# Side-chain swaps in a minibinder against the chaperone SicP

The binder covers a surface of the Vibrio chaperone SicP built mainly from β-strands, where leucines and a methionine form a hydrophobic patch bordered by polar and charged residues.

Target sequence: MNHELALNRIGEQLGLPLEFDQSNQCMLLLDSHLLVSIKPKSDRWDVTCLLTKVEPEHEHILLKQALLVNNKLNQIEAGYIYFEDNSKALLYVTRIKNVENTEEITTKLTEVINRYEELQSIFQSKELSNEDIVLLRGSEHGY

Starting binder, 63 residues: MELELTDEEIELIFLFLRANVEAGFLDSVVVEPSSNEDGEAYYVRISYSNRGKRQEVQVSVIR

The predicted pose of the binder on its target:
């Protein structure tokens, strides 16, 4: 599939020209707080998103939460949460496969961004401060 | 017209870049940011060294 054509379609939806840079990636800052990196591979896009900086006082709770969410993400094959210990960052990492159809890629990227926003809401929620309450929030907590 | 990033946006960008390098999602680099420089209205360029070669990352800003 033509990766540049798919990225151009996404750029049209976002209202600006997009291209893969010299590092073979397209990095986006959306709404001042959503960071997304798109890397084209031969048969997929590798997508990485910034969930949150992990403060020391919250590390234990956030890492426990990440493990619980990873079980769900693995069950639905939607990627994983990665903790980078040197920078103290939680990342959402996923892949968009079957890049033969630009409409499908656009739809899948929208799904990834929506999930990214939901995950970011979970990991930046004040409700995670000292309690394990993610399971009590229900399904509409990340909007 | 210039694109100006807030201090918070700059901090997020560099956190993300560092995390990607440390995780191996981006090649090992020395980041030399020009985070306040932009000649275009919708992205910033950040220069870095990768395996002895200078490269750029473009961050497209959508508000």
């Amino acid at each position: 599939m033509n990766h540049e054509l798919a990225l151009n379609r996404i750029g049209e939806q976002l209202g600006l020209p997009l291209e893969f840079d010299q590092s073979n990636q397209c990095m986006l800052l959306l709404d001042s707080h959503l960071l997304v990196s798109i890397k084209p591979k031969s048969d997929r896009w590798d997508v990485t998103c910034l969930l949150t900086k992990v403060e020391p006082e919250h590390e234990h709770i956030l890492l426990k939460q990440a493990l619980l969410v990873n079980n769900k993400l693995n069950q639905i094959e939607a990627g994983y949460i990665y903790f980078e210990d040197n920078s103290k960052a939680l990342l959402y990492v996923t892949r968009i496969k079957n890049v033969e159809n630009t409409e499908e890629i656009t739809t899948k990227l929208t799904e990834v961004i929506n999930r990214y926003e939901e995950l970011q809401s979970i990991f930046q929620s004040k409700e995670l401060s000292n309690e394990d309450i993610v399971l009590l929030r229900g399904s509409e907590h990340g909007y | 017209m210039e694109l100006e990033l807030t201090d918070e946006e700059i901090e997020l960008i560099f956190l993300f870049l560092r995390a990607n390098v440390e995780a191996g999602f981006l090649d090992s680099v020395v980041v030399e940011p020009s985070s306040n420089e932009d000649g275009e209205a919708y992205y910033v360029r950040i220069s870095y060294s990768n395996r002895g070669k200078r490269q750029e990352v473009q961050v497209s800003v959508i508000r």

All structures and binding effects described here are predictions, obtained by evaluating computer-modelled interfaces rather than by experiment. SicP residues are labelled as the target's, and all others belong to the binder.

In the starting model, the binder's first helix lies across the target's sheet, while its second strand pairs with the backbone of target M27, L29 and D31. Each mutant is made from and compared with the baseline, meaning the best design so far.

## The first helix and the second strand

The I13K/A23S mutant scores below the starting design. I13 originally rests against target L35, and A23 against target Y82, but neither replacement keeps a stable contact. Both swaps put polar groups where nonpolar ones met the target, so either could be responsible.

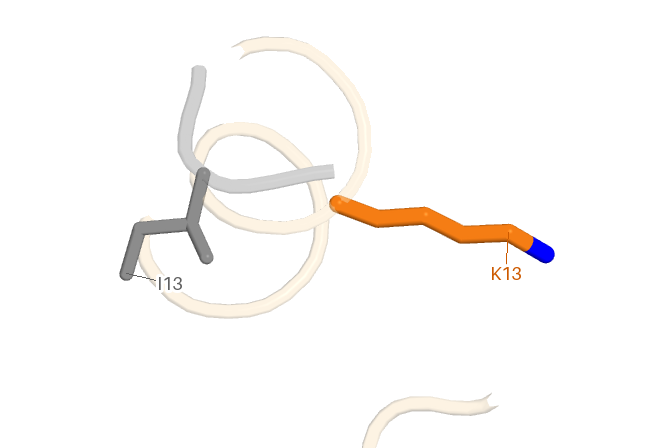
I13K, with the old binder overlaid on the new pose, the old side chain gray and the new one orange; target residues, blue in close-ups, are too distant to appear here. Only one of the repeated predictions is pictured each time, with dashes for its possible hydrogen bonds; some don't hold up in repeat predictions, and the text doesn't count them.

L5S/E56R/S60G is predicted to diminish binding. In the baseline, L5 grazes target L29, the backbone of E56 hydrogen-bonds to target S23, and S60 pairs with the backbone of target M27 and L29. The mutant cannot be placed reliably, so its contacts are unknown. Glycine's flexibility may loosen the pairing strand, although its effect is not isolated.

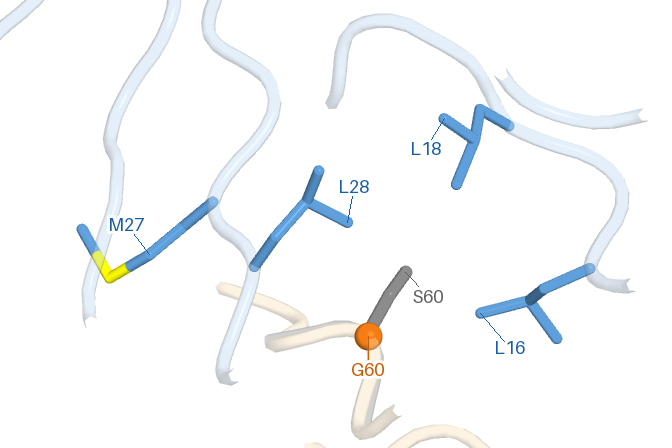
S60G with target L16, L18, M27 and L28.

With E9A/R18Q/L26E, predicted binding is essentially unchanged, and the baseline stays. A9 gives up the hydrogen bond to target S32, Q18 loses the one to the backbone of target N86, and position 26 goes from marginal contact to none that persists. These polar bonds appear dispensable, though new contacts from A41 and Y43 to target L16 may compensate.

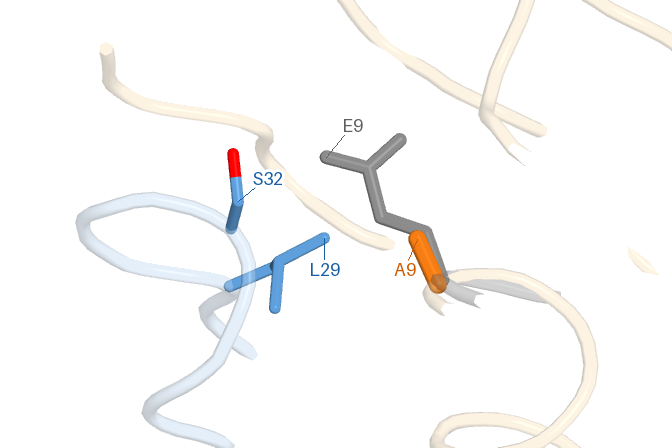
E9A with target L29 and S32.

E56S/S60E scores below the baseline. The binder shifts, and both positions lose their backbone hydrogen bonds, to target S23 and to target M27 and L29 respectively. A side chain can disturb bonds it does not itself make, and a charged glutamate may be hard to accommodate beside this leucine-rich stretch of the target.

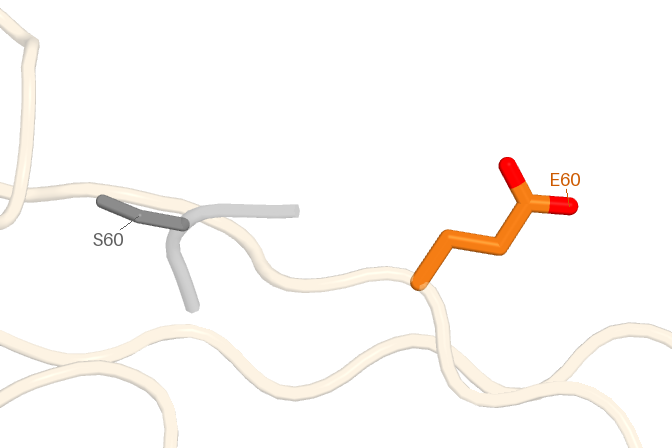
S60E, with the old binder overlaid on the new pose and no target residue near enough to draw.

L26Q/I62V scores above the baseline and replaces it, so both swaps are carried forward. Like the isoleucine before it, V62 lies against target L16 and L30 and pairs with the backbone of target L29 and D31. Q26 gives up the leucine's glancing contacts with target S23, Q25 and K39. The contacts do not explain the gain, though a polar residue may suit a loop position that buries little against the target.

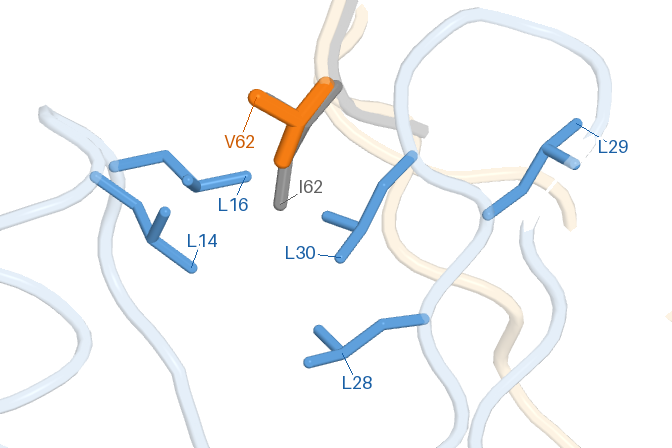
I62V with target L14, L16, L28, L29 and L30.

Against this new baseline, E56S/Q58E/S60E is predicted to diminish binding. The pose moves, positions 56 and 60 again lose their backbone bonds, and E58 loses the glutamine's hold on target D21. Repulsion from target E19 and D21 could contribute, but the other two swaps were already unfavorable together without Q58E.

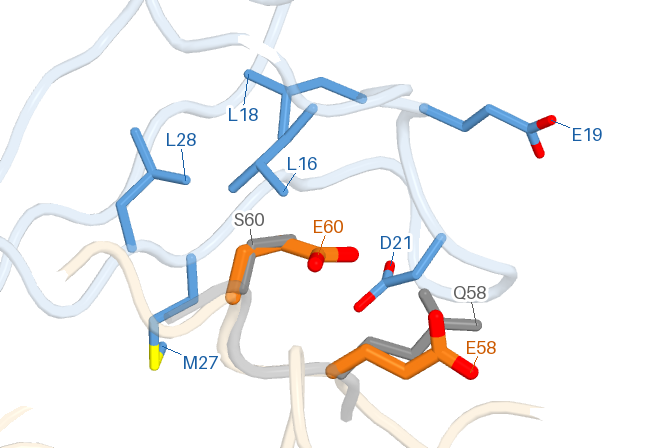
S60E and Q58E with target L16, L18, E19, D21, M27 and L28.

## The helix face over the target's sheet

E9R/L15Y/V57I scores far below the baseline. R9 keeps a hydrogen bond to target S32 but leaves target L29. Y15 retains the leucine's neighbors, target L50, K53, S87 and A89, and adds hydrogen bonds to the nearby target backbone. However, the binder shifts, I57 loses the valine's contacts with target Q25 and M27, and A19 leaves target L91. The larger tyrosine may win local bonds at the expense of the overall fit.

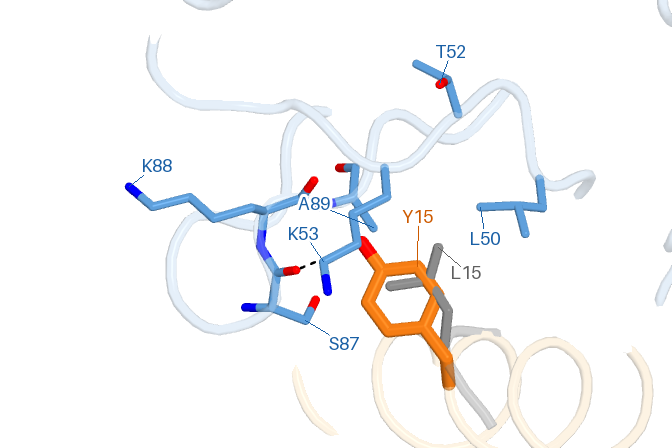
L15Y with target L50, T52, K53, S87, K88 and A89.

The related mutant E9R/L15Y/V61M is predicted to diminish binding sharply. V61 has only light contact with target L16 and L29, and the mutant yields no trustworthy pose for comparison. Two large losses sharing E9R/L15Y cast suspicion on that pair without distinguishing between its members.

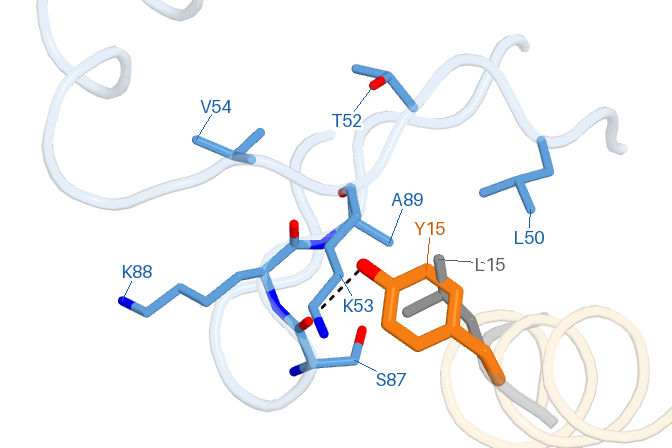
L15Y with target L50, T52, K53, V54, S87, K88 and A89.

F16M/E56S/S60L scores about level with the baseline and is not kept. F16 spans a broad patch including target M27, L35, T48, L50 and L91, whereas M16 reaches only target L35, T48 and C49. L60 preserves the strand pairing and adds contact with target P17 and L28, perhaps offsetting that loss. S56 keeps its backbone bond to target S23, which suggests that S60E was the more disruptive swap in the earlier strand mutants.

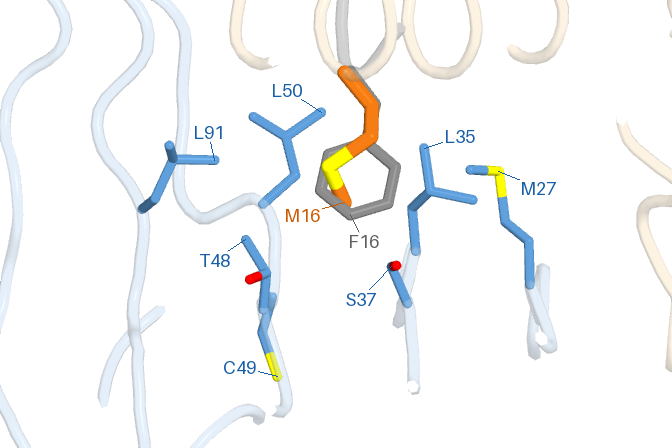
F16M with target M27, L35, S37, T48, C49, L50 and L91.

The E9N/A19I/R63K mutant scores below the baseline. N9 bonds to the backbone of target S32 but no longer lies against target L29, and position 63 remains peripheral. I19 adds target S87 to the alanine's contacts with target E84 and L91, while L15, a helical turn away, loses target L50 and A89. One reading is that extra bulk at position 19 lifts the neighboring part of the helix.

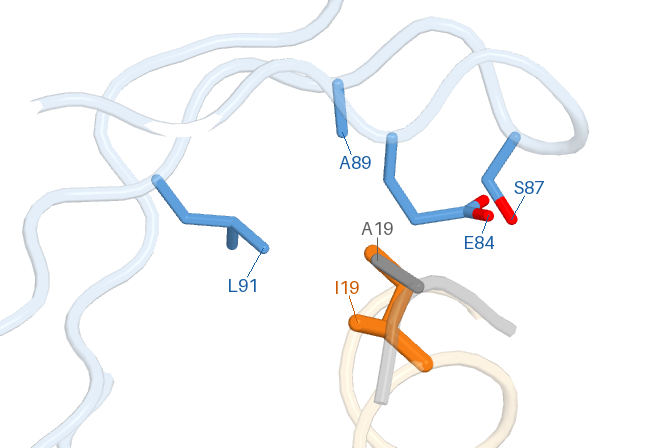
A19I with target E84, S87, A89 and L91.

## The end of the helix and the following loops

N20D/A23G/V31E is predicted to boost binding greatly, and all three swaps enter the baseline. N20 only brushes target K39 and T48, whereas D20 forms a salt bridge with target K39, offering a complementary charge in a side chain of nearly the same size. G23 lies lightly against target N86, and the backbone of E22 gains a hydrogen bond to that residue, perhaps helped by glycine's freedom to turn. Position 31 has no lasting contact before or after, and F16 loses some of its reach. The salt bridge is the most evident explanation, but no mutant tests N20D alone.

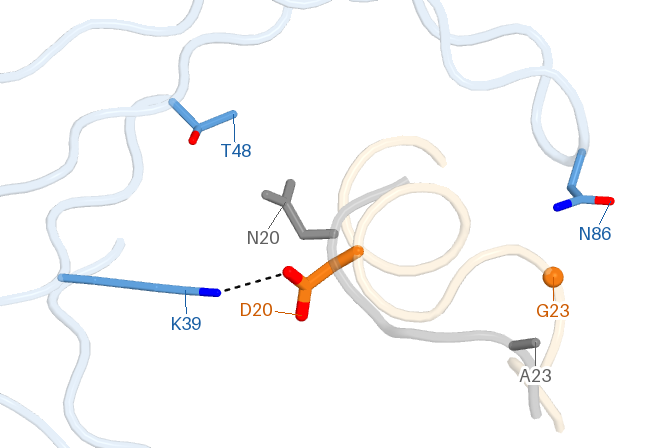
N20D and A23G with target K39, T48 and N86.

E32R/P33I leaves predicted binding about where it was and is not adopted. Neither loop position engages the target in either design, which fits their tolerance of a charge reversal and the removal of a proline. E22 loses its contacts with target E84 and N86 at no evident cost.

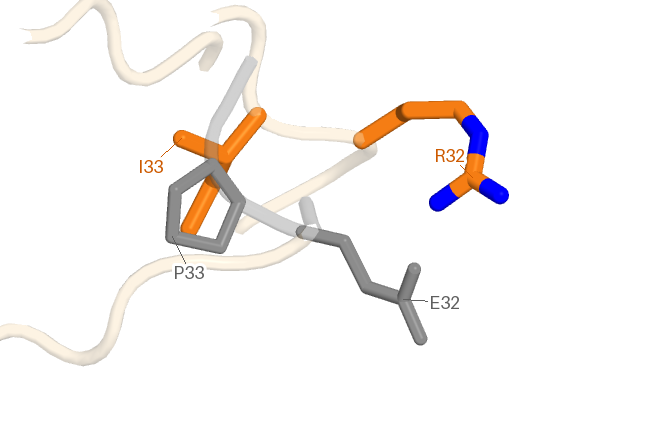
E32R and P33I, with no target residue close enough to show.

Next along the loop, S34V/S35I scores below the baseline. Neither the serines nor their replacements make steady contact with the target, and the mixed changes elsewhere do not account for the loss. Branched hydrophobic side chains may alter the loop's preferred shape or be poorly suited to solvent exposure.

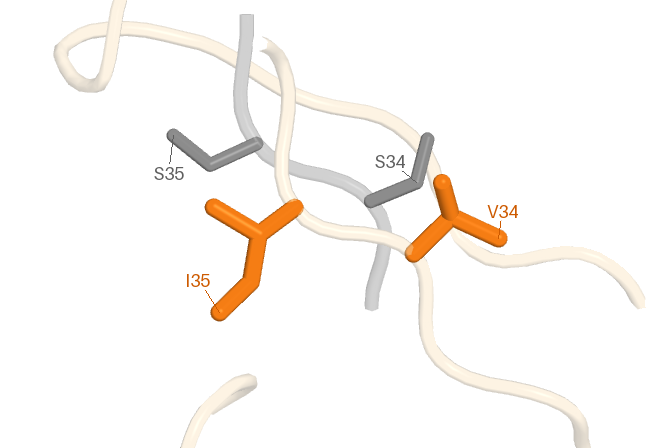
S34V and S35I, with no target residue within drawing range.

## The hydrophobic core and its edges

L15T/E22L/V59P scores far below the baseline. The original residues meet the target at separate places: L15 around target L50 and A89, E22 at target E84 and N86, and V59 at target M27. No dependable pose emerges for the mutant. Proline fits poorly within a β-strand and threonine offers less hydrophobic surface than leucine, so both the strand and the helix may suffer.

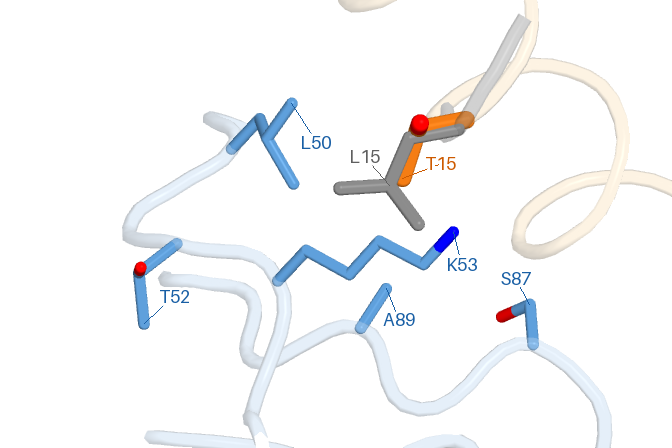
L15T with target L50, T52, K53, S87 and A89.

R18P/R63E is predicted to diminish binding substantially. R18 only skims target E84 and S87, and P18 has no stable contact, while position 63 stays loosely beside target D31 and S32. Elsewhere, the salt bridge from D20 to target K39 disappears and L12 leaves target H33. Proline plausibly distorts the helix that presents these residues, since glutamine at position 18 was tolerated earlier. Placing E63 near the acidic target D31 may add to the penalty.

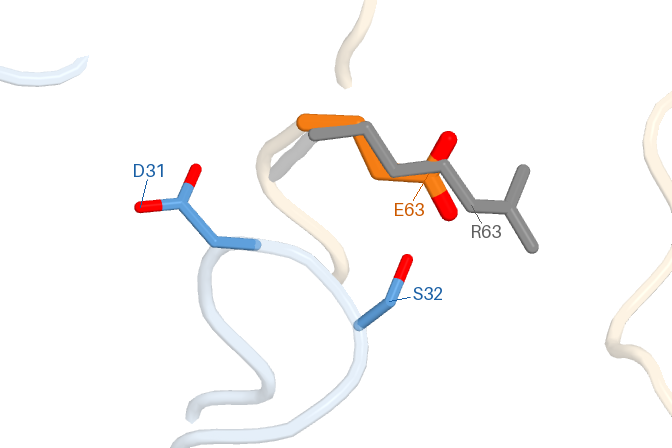
R63E with target D31 and S32.

The F16L/V57L/Q58Y mutant scores far below the baseline. L16 of the binder keeps the phenylalanine's contacts with target M27 and L35 but falls short of target S37, T48 and L91. L57 still meets target M27, yet the backbone bonds from position 58 to target D21 and from E56 to target S23 are lost. Here reduced coverage at position 16 comes with a less well attached strand, which may be why this mutant fares worse than the one containing F16M.

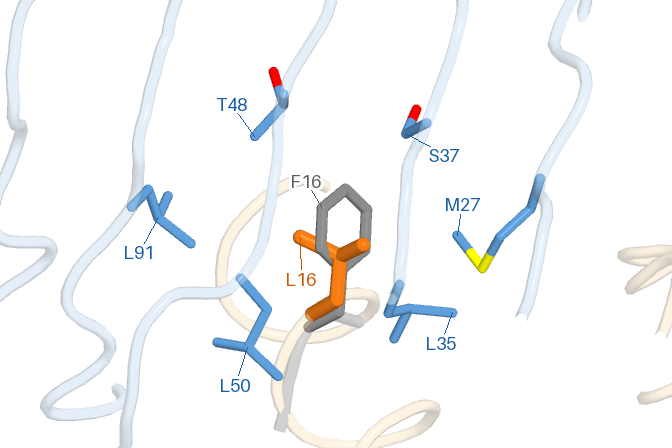
F16L with target M27, L35, S37, T48, L50 and L91.

## The outer loop and the start of the helix

For S35I/E37S/A41R, predicted binding hardly changes, and the baseline is retained. Position 35 remains out of contact, S37 loses a faint touch on target G15, and R41 gives up the alanine's contact with target L16. Closer packing by F16 and A19 may balance this. The tolerance of S35I here points to S34V, or the two swaps combined, as the source of the earlier loop penalty.

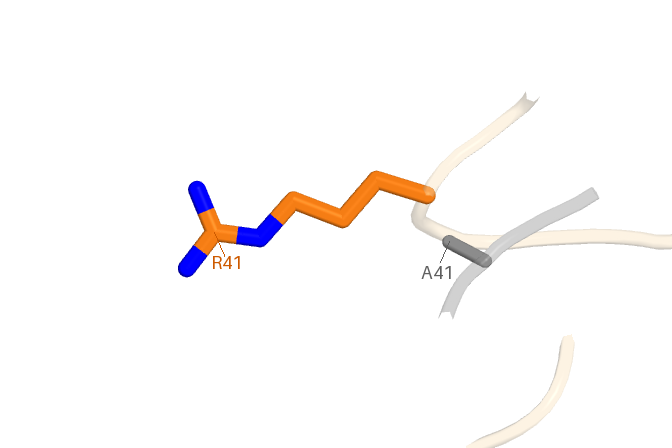
A41R, with the old binder overlaid on the new pose and no target residue close enough to appear.

L12W/V57N scores on a par with the baseline and is not carried forward. W12 extends the leucine's contacts with target H33 and L50 to target L35, L51 and T52, and hydrogen-bonds to the backbone of target H33. N57 stays against target M27 and bonds to target D21. Meanwhile, E22 and E56 lose their backbone bonds to target N86 and S23, so gains and losses may cancel.

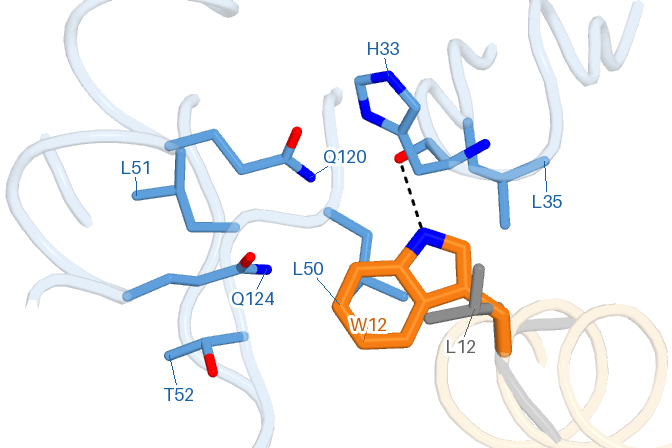
L12W with target H33, L35, L50, L51, T52, Q120 and Q124.

E9P/E37H is predicted to diminish binding. P9 loses the hydrogen bond to target S32 and only grazes that residue and target L29, while H37 loses a marginal contact with target G15. Mutants containing E9A or E37S lost the same contacts without penalty, so proline's effect on the helix backbone is a likelier cause, although the histidine cannot be excluded.

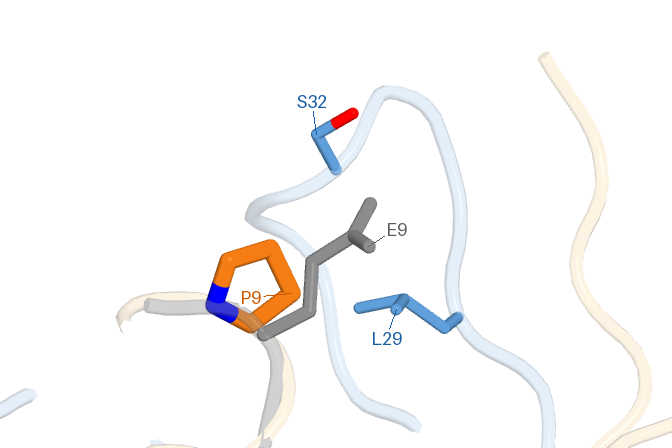
E9P with target L29 and S32.

## The interface as a whole

The best design is the baseline established by N20D/A23G/V31E. It differs from the start by N20D/A23G/L26Q/V31E/I62V and scores far above it, with a confidently modelled interface.

Final binder: MELELTDEEIELIFLFLRADVEGGFQDSVVEEPSSNEDGEAYYVRISYSNRGKRQEVQVSVVR

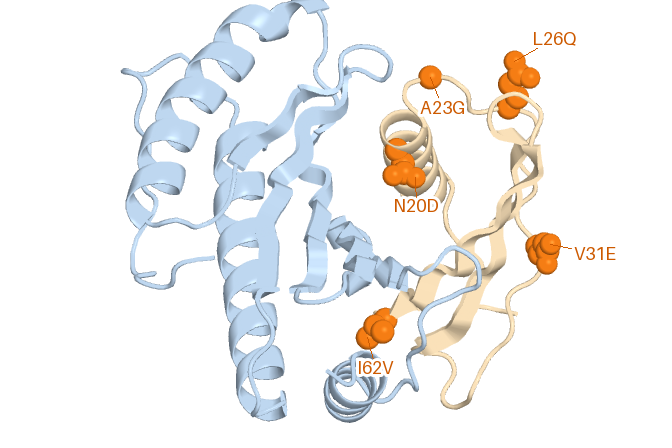
The final complex, with the target pale blue, the binder pale orange and the side chains that differ from the start shown as orange spheres.

The predictions favor a binder that lays a hydrophobic helix face across SicP's sheet. L12, I13 and L15 cover the area around target L35, L50 and A89, and the broad ring of F16 reaches from target M27 to target L91. Tryptophan at position 12 and methionine at position 16 are tolerated in the combinations tried, while leucine at 15 and a small residue at 19 remain the best-supported choices. At the helix end, the favored arrangement is an aspartate at position 20 facing target K39, accompanied by glycine at 23.

The other half of the predicted interface is the strand from position 56 to 62, held largely by backbone hydrogen bonds. It is well served by valines at 57, 59 and 62 against target M27 and L30, and by an uncharged serine or leucine at 60.

Because every mutant combines swaps, the features to avoid are inferred: proline in the helix or pairing strand, glutamate or glycine at 60, added bulk at 15 or 19, and paired hydrophobic residues at 34 and 35. The predictions favor keeping the helix and strand seated together over gaining local contacts that displace either one.